# Nanobody variants against toxin RelG

Target, bacterial toxin RelG: MPPAYRVVSTSHFARDYRTLIKRNPQVIPLIEAMIEALRQDPYNRTKQHRIKKLKGLKVGEGQWRIALGDYRIRYDIVGREVVLYTCKLRREAYRR

Starting nanobody binder, numbered sequentially along its chain: QVQLVESGGSLVQPGGSLRLSCAASGRTSSLYDIGWFRQAPGKEREFVAAIDWSGGSTNYADSAKGRFTLSRDNTKNTVYLQMNSLKPDDTAVYYCAAVLLVDTFTDPDLAAYWGQGTQVTVSS

Computed backbone of the complex, before any changes:
């Protein structure tokens, strides 16, 4: 079996995550589930995940998005690494 | 989701050695990097060392380099902090923490889970 992807964060993702878990610790298992999915299948080759490649973006801008419940993570895939950029509620994404 | 239990804290003389253990349990515990922080009375909690979820990468605070060594036994889901050449300044409560995101080990606000702490006292 191919090795799992290494998931790494950016400072922006770290700030988003800190804000979400302080506001609602119940988000932790949802974030865990999304990270686990990204370690195994960030391209969604199994079609088991709510993952989309967003059009009109380049690597470094978070071309990919995974969703679970009302939460969204934006990421890129670089080799065998998944780079996390943001973690937000869907409602907050609409605000600008 | 994840429980962390530290053990191994003790009273030792300067120059002595201790090995701390952090046993992780829970369904998702293998997702986490495990780090050690310490807090002396009246001081802020400070980063000591961390090891990633795969066991392949370690990071040490400057105060720990050359004296402390991390290792991880994934069959027991346990992280060990071997502390050598202990100094009185190492006296603190040592906490293990589970950090989901490897790149920012030094920020205690990113820890999702904490242990209860184990006291290390280095006294002449």
């Amino acid at each position: 079996m191919p090795p799992a992807y290494r998931v790494v964060s950016t400072s922006h993702f770290a700030r988003d995550y800190r804000t979400l878990i302080k506001r609602n610790p119940q988000v932790i298992p949802l974030i865990e589930a999304m990270i686990e999915a990204l370690r195994q299948d960030p391209y969604n080759r199994t079609k088991q995940h709510r993952i989309k490649k967003l059009k009109g973006l380049k690597v470094g801008e978070g071309q990919w998005r995974i969703a679970l419940g009302d939460y969204r993570i934006r990421y890129d895939i670089v080799g065998r690494e998944v780079v996390l950029y943001t973690c937000k509620l869907r409602r907050e994404a609409y605000r600008r | 989701q994840v429980q962390l239990v530290e053990s191994g804290g003790s009273l030792v003389q300067p120059g002595g050695s201790l090995r701390l253990s952090c046993a992780a349990s829970g369904r998702t515990s293998s997702l986490y990097d495990i780090g050690w922080f310490r807090q002396a009375p009246g001081k802020e909690r400070e980063f000591v060392a961390a090891i990633d979820w795969s066991g392949g990468s370690t990071n040490y605070a400057d105060s720990a380099k050359g004296r402390f060594t991390l290792s991880r036994d994934n069959t027991k889901n346990t992280v060990y902090l071997q502390m050598n050449s202990l100094k009185p300044d190492d006296t603190a409560v040592y906490y293990c923490a589970a950090v989901l995101l490897v790149d920012t080990f030094t920020d205690p606000d990113l820890a999702a889970y904490w242990g209860q702490g184990t006291q290390v006292t280095v006294s002449s």

All structures and binding effects described here were inferred by computation, and none was measured.

## CDR3 and CDR1 against the target helices

With L110->P/A112->E, the predicted affinity of the binder for the target fell. In CDR3, L110 had rested against target R18, and A112 had grazed target Y17 and I28. The variant could not be placed reliably on the target. Proline may have distorted the loop, or glutamate may have brought charge to a largely nonpolar spot, but the two effects could not be separated. The starting sequence remained the working design.

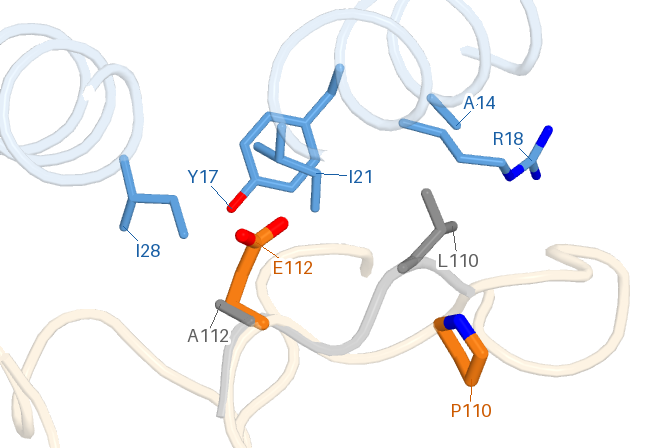
L110->P/A112->E overlaid on the earlier pose near target Y17, R18 and I28, with old side chains in gray, new ones in orange and target residues in blue. In every panel, a dashed line is a polar contact in that particular model; only those that persist from model to model count as bonds in the text.

Predicted binding with T28->I/D103->Y held about level. Binder T28, in CDR1, had only brushed target E32, while D103, in CDR3, lay at the edge of target V8 and S9. The variant's binding geometry was uncertain, so no new contact could be assigned to either larger side chain, and neither mutation was kept.

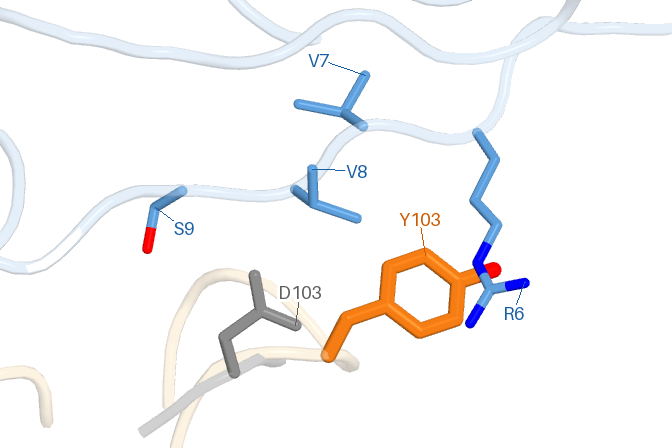
D103->Y beside target R6, V7, V8 and S9.

Versus the working design, Y32->Q was predicted to bind worse. The CDR1 tyrosine had both lain against target E32 and hydrogen-bonded to it, and its replacement left no dependable model of the complex. Glutamine can also donate a hydrogen bond, so the broad, rigid ring may have been what it failed to replace.

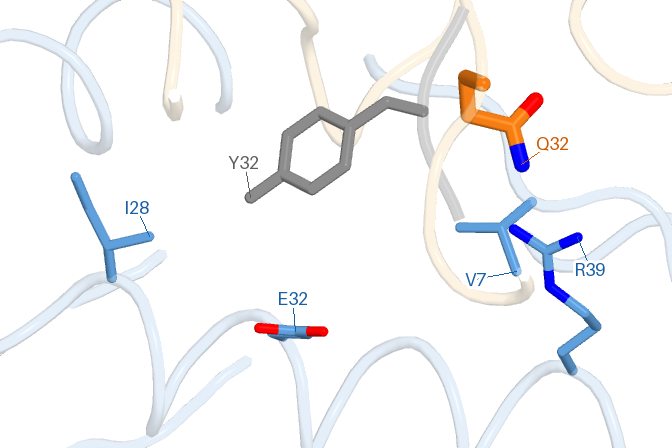
Y32->Q near target I28, E32 and R39.

## CDR3 positions 102 and 100

For V102->L, the computed change in binding was negligible. Binder V102 had made only glancing contact with target R6 and V7, and leucine formed no lasting contact. In this pose the position seemed to contribute little, and valine was retained.

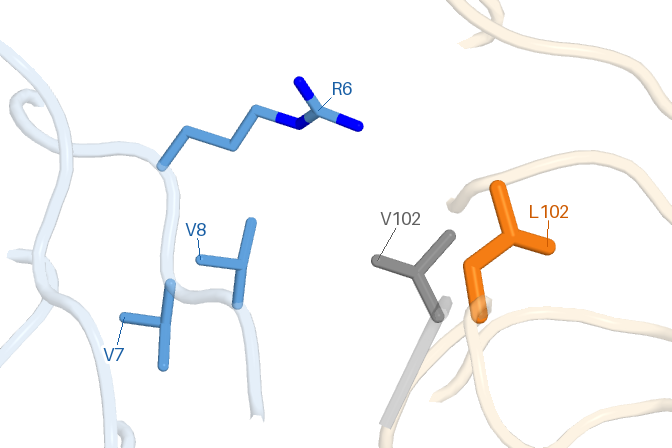
V102->L beside target R6, V7 and V8.

The predicted affinity conferred by L100->Y trailed that of the working design. Binder L100 had packed against the helical residue Y17 of the target. With tyrosine, the binder's placement became uncertain, perhaps because a longer, flat side chain with a polar tip fitted poorly where leucine had sat.

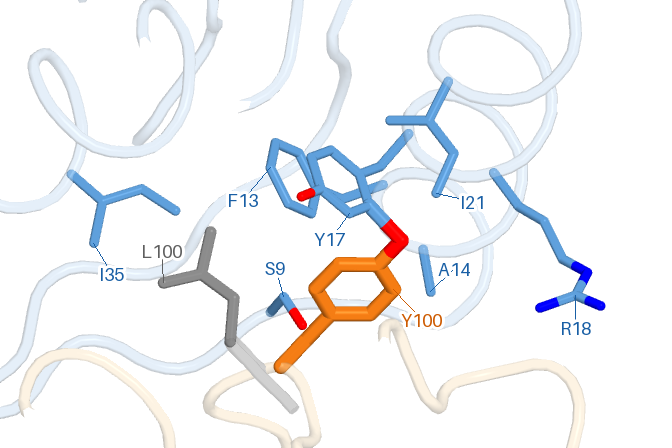
L100->Y among target F13, Y17, I21 and I35.

## Binder residues facing target E32, E36 and R18

With Y32->S, the binder's modelled affinity dropped, and no well-defined pose emerged. Serine preserved a hydroxyl but was probably too short to reproduce the tyrosine's hydrogen bond or its packing with target E32. As with glutamine, a polar group alone appeared insufficient.

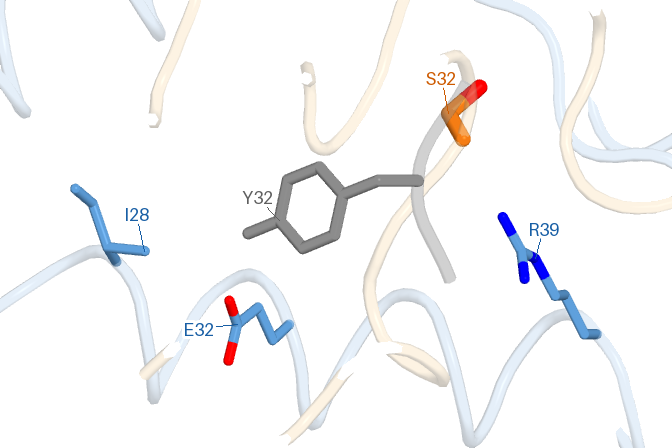
Y32->S overlaid on the earlier pose near target I28, E32 and R39.

Computed binding with Y113->K worsened. This CDR3 tyrosine had also hydrogen-bonded to target E32. Lysine might in principle have paired with that carboxylate, but the variant yielded no trustworthy arrangement. Complementary charge on a flexible chain seemed a poor substitute for a hydroxyl held in place by a ring.

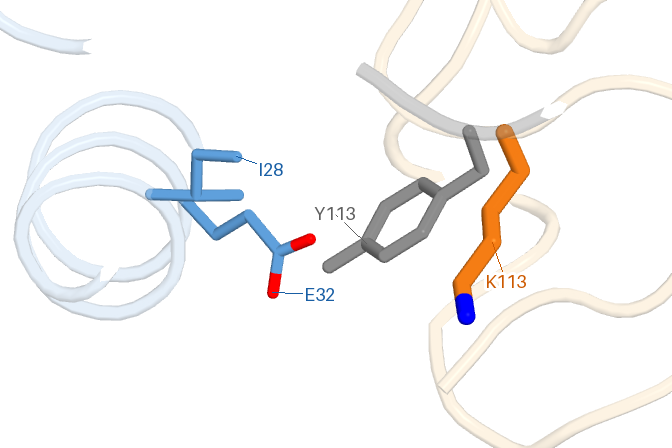
Y113->K beside target I28 and E32.

Compared with the working design, L31->E/Y113->Q was expected to bind less well. Binder L31, in CDR1, had lain across target E32 and E36, with its backbone hydrogen-bonded to target R39. Glutamate there risked repulsion from both acids, while glutamine at 113 removed the tyrosine that had bonded to target E32. The pose was unresolved, and either mutation could have been responsible.

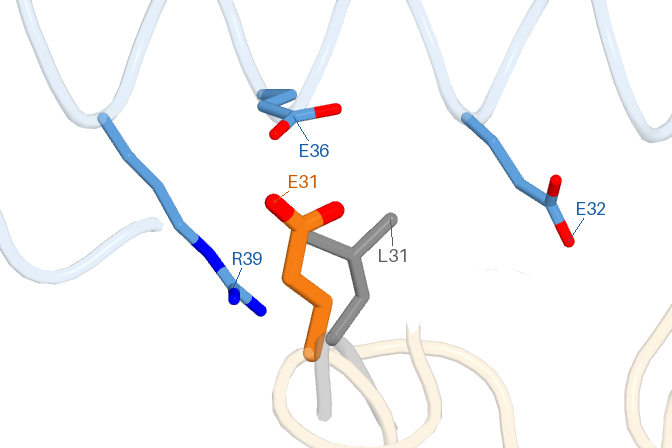
L31->E overlaid on the earlier pose near target E32, E36 and R39.

The predicted effect of D107->N was a decrease in binding. In CDR3, D107 had formed a salt bridge with target R18. The variant could not be positioned with confidence, but since asparagine has nearly the shape of aspartate, the missing negative charge was the likeliest cause. The working design was still the starting sequence.

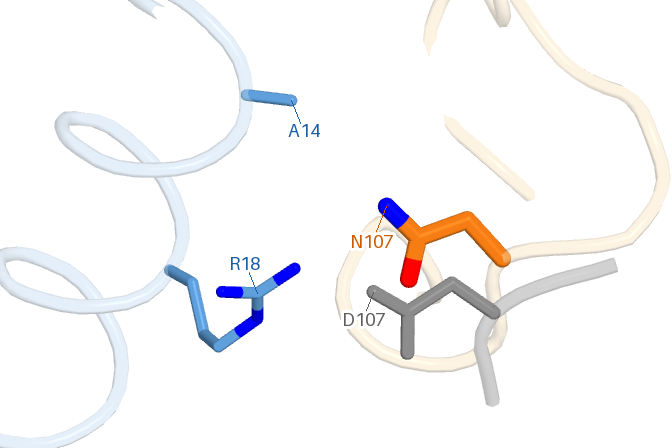
D107->N overlaid on the earlier pose near target A14 and R18.

## CDR3 between the target strand and helix

The computed affinity conferred by D103->I far exceeded that of the working design. Whereas aspartate had skimmed target V8 and S9, isoleucine packed against the helical residues F13 and Y17, and the binder shifted its pose. Neighbouring V102 now lay along target V7 and V8 and made a backbone hydrogen bond to S9, although binder D52 lost its salt bridge with target R6.

A branched aliphatic side chain probably suited these aromatic rings much better than a carboxylate, which is costly to bury. Tyrosine, tested earlier alongside T28->I, had brought no such gain, suggesting that removing the charge was not enough. The D103->I variant became the working design.

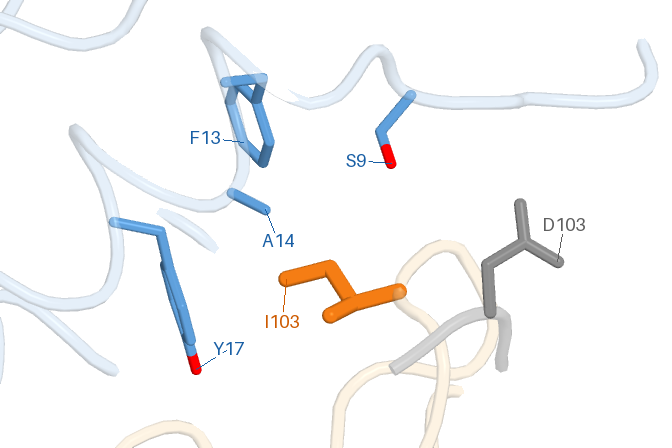
D103->I near target S9, F13, A14 and Y17, with the old binder overlaid on the new pose.

With V102->L in this new background, predicted affinity fell sharply. Valine had been seated against target V7, V8 and S9, with its backbone bonded to S9. Leucine maintained none of these contacts, and new packing between binder L110 and target A14 did not compensate. A mutation that had been neutral was now costly, presumably because the shifted pose had drawn position 102 into the interface, where side-chain shape mattered.

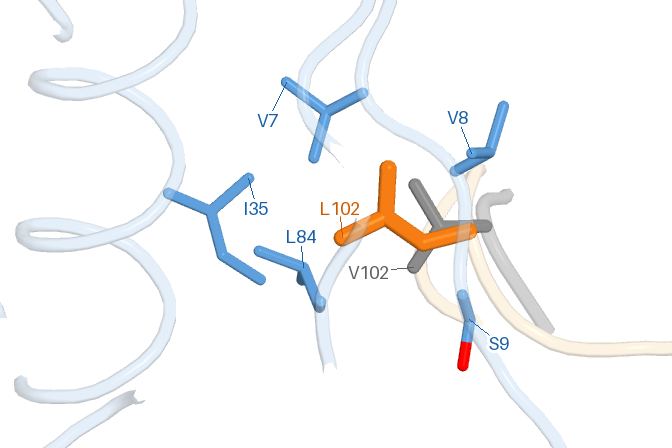
V102->L near target V7, V8, S9, I35 and L84.

## CDR1 at target E32

Modelled binding with Y32->Q, now on top of D103->I, worsened greatly. The binder's tyrosine had kept its packing and hydrogen bond with target E32 through the change of pose, and glutamine again left the complex poorly defined. The improved CDR3 contacts apparently could not stand in for this CDR1 anchor.

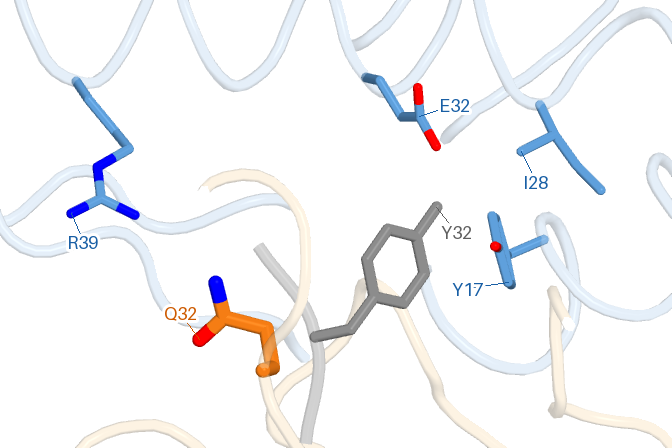
Y32->Q overlaid on the earlier pose near target Y17, I28, E32 and R39.

## CDR2 and CDR3 positions 102 and 103

Versus the working design, D52->E/I103->L was predicted to bind better. Position 52, in CDR2, had no persistent target contact with either acid. Leucine at 103 preserved the packing on target F13 and Y17 and extended it to A14. The gain came despite the loss of the backbone hydrogen bond from binder V102 to target S9 and of a salt bridge between binder D109 and target K22. A closer fit of leucine to the helix was plausible, but neither mutation was tested alone. Both were carried forward.

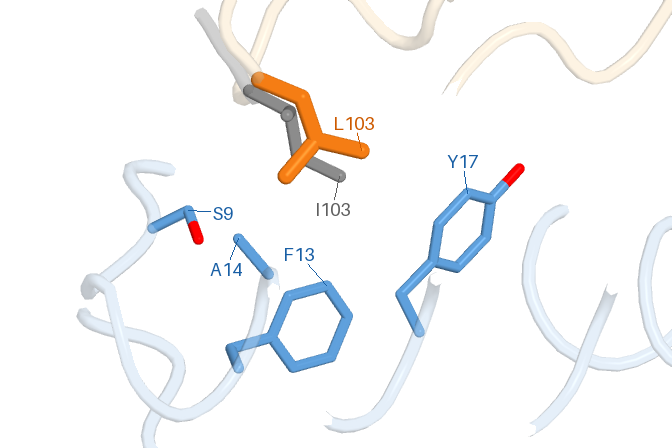
I103->L beside target S9, F13, A14 and Y17.

For V102->F, the computed change was an increase in binding. Valine had contacted only the target's V7, V8 and S9 strand. Phenylalanine gave up V8 but reached I35 in a helix and L84 in a strand, while binder L100 lost its packing on target I35 and binder R27 its salt bridge with target E36.

The flat ring probably bridged nonpolar surfaces that valine could not span. Size alone was an unlikely explanation, since leucine had made no stable contact here, albeit in earlier backgrounds. V102->F joined the working design.

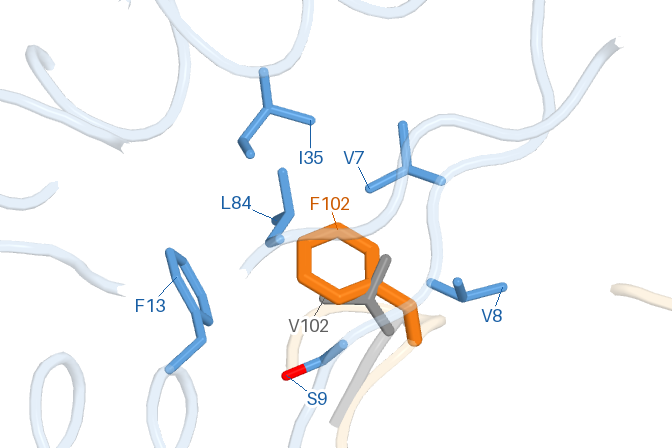
V102->F among target V7, S9, I35 and L84.

## CDR1 at target E36

The predicted affinity conferred by S30->Y roughly equalled that of the working design. Binder S30 had made no sustained contact, whereas tyrosine packed against target E36 and hydrogen-bonded to it, and binder R27 regained its salt bridge with the same glutamate. The contacts did not explain why these additions brought no benefit, and serine was kept.

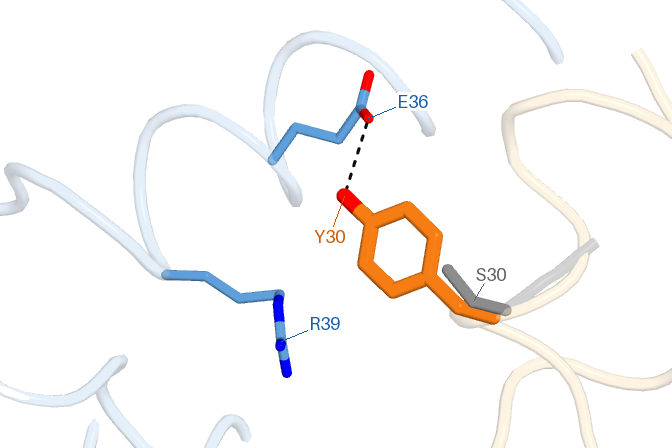
S30->Y near target E36 and R39.

## CDR3 at the target's nonpolar patch

With F102->T, the binder's computed affinity declined. Threonine lay against target V7 and V8 and hydrogen-bonded to S9, but did not reach I35 or L84. Binder L100 recovered its contact with target I35, and the salt bridge from binder R27 to target E36 returned. The pattern resembled that with valine, suggesting that the ring's wider nonpolar contact was worth more than the polar interactions gained. Phenylalanine stayed.

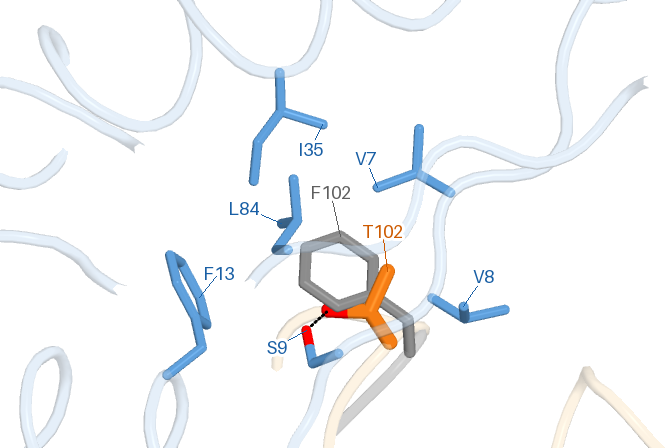
F102->T near target V7, V8, S9, I35 and L84.

Predicted binding with L103->H became much worse. In the working design, leucine rested on target A14 and Y17. Histidine touched both and also F13, while binder L100 gained contact with target I35 and binder F102 with target V8. Broader contact therefore did not ensure a better result. Burying the polar ring nitrogens without hydrogen-bond partners was probably unfavorable, consistent with a preference for aliphatic residues here, and the mutation was discarded.

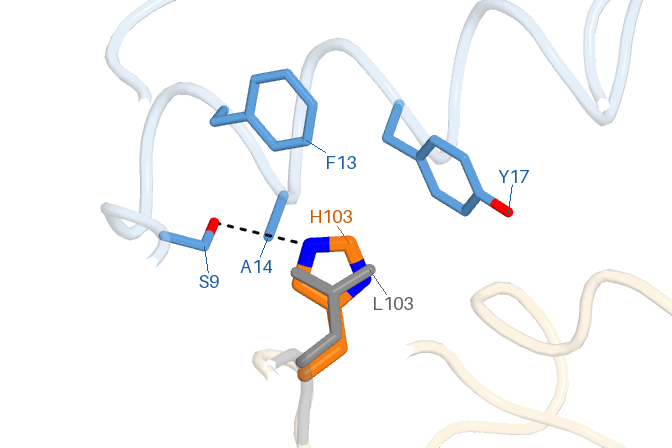
L103->H beside target S9, F13, A14 and Y17.

## The complex and the target's preferences

The best design overall carried D52->E/V102->F/D103->L. It was predicted to bind far better than the starting nanobody, and its interface was modelled with confidence.

Final sequence: QVQLVESGGSLVQPGGSLRLSCAASGRTSSLYDIGWFRQAPGKEREFVAAIEWSGGSTNYADSAKGRFTLSRDNTKNTVYLQMNSLKPDDTAVYYCAAVLLFLTFTDPDLAAYWGQGTQVTVSS

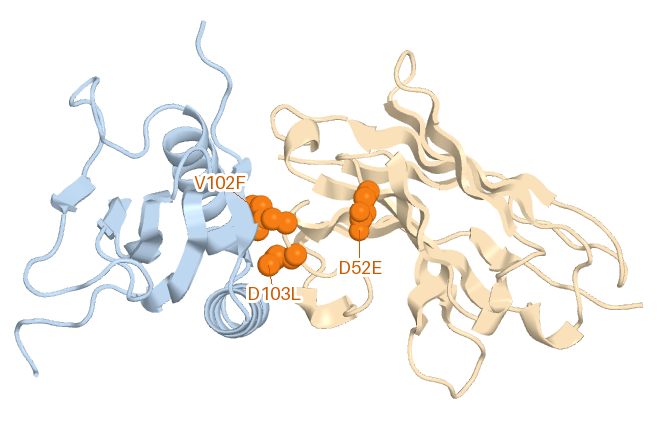
The whole final complex, with the target in pale blue, the binder in pale orange and side chains that differ from the start as orange spheres.

The predictions favored a nonpolar CDR3 core. Binder position 103 did best with a branched aliphatic residue, leucine or isoleucine, against the target helix around Y17. Position 102 favored phenylalanine spanning target V7, S9, I35 and L84, and position 100 favored leucine over tyrosine against target Y17.

Around this core, the predictions favored tyrosines at binder positions 32 and 113, both hydrogen-bonded to target E32, and a negative charge at 107 opposite target R18. Binder L31 on target E32 and E36, L110 on target R18 and A112 on target I28 also contributed contacts, although they were changed only in double mutants. Binder D109, never varied, formed a further salt bridge with target R18.

The predictions argued against aspartate or histidine at binder position 103, leucine or threonine at 102, smaller or more flexible polar replacements for the two tyrosines, and neutralizing D107. Additional contact with target E36 from position 30 offered no predicted advantage.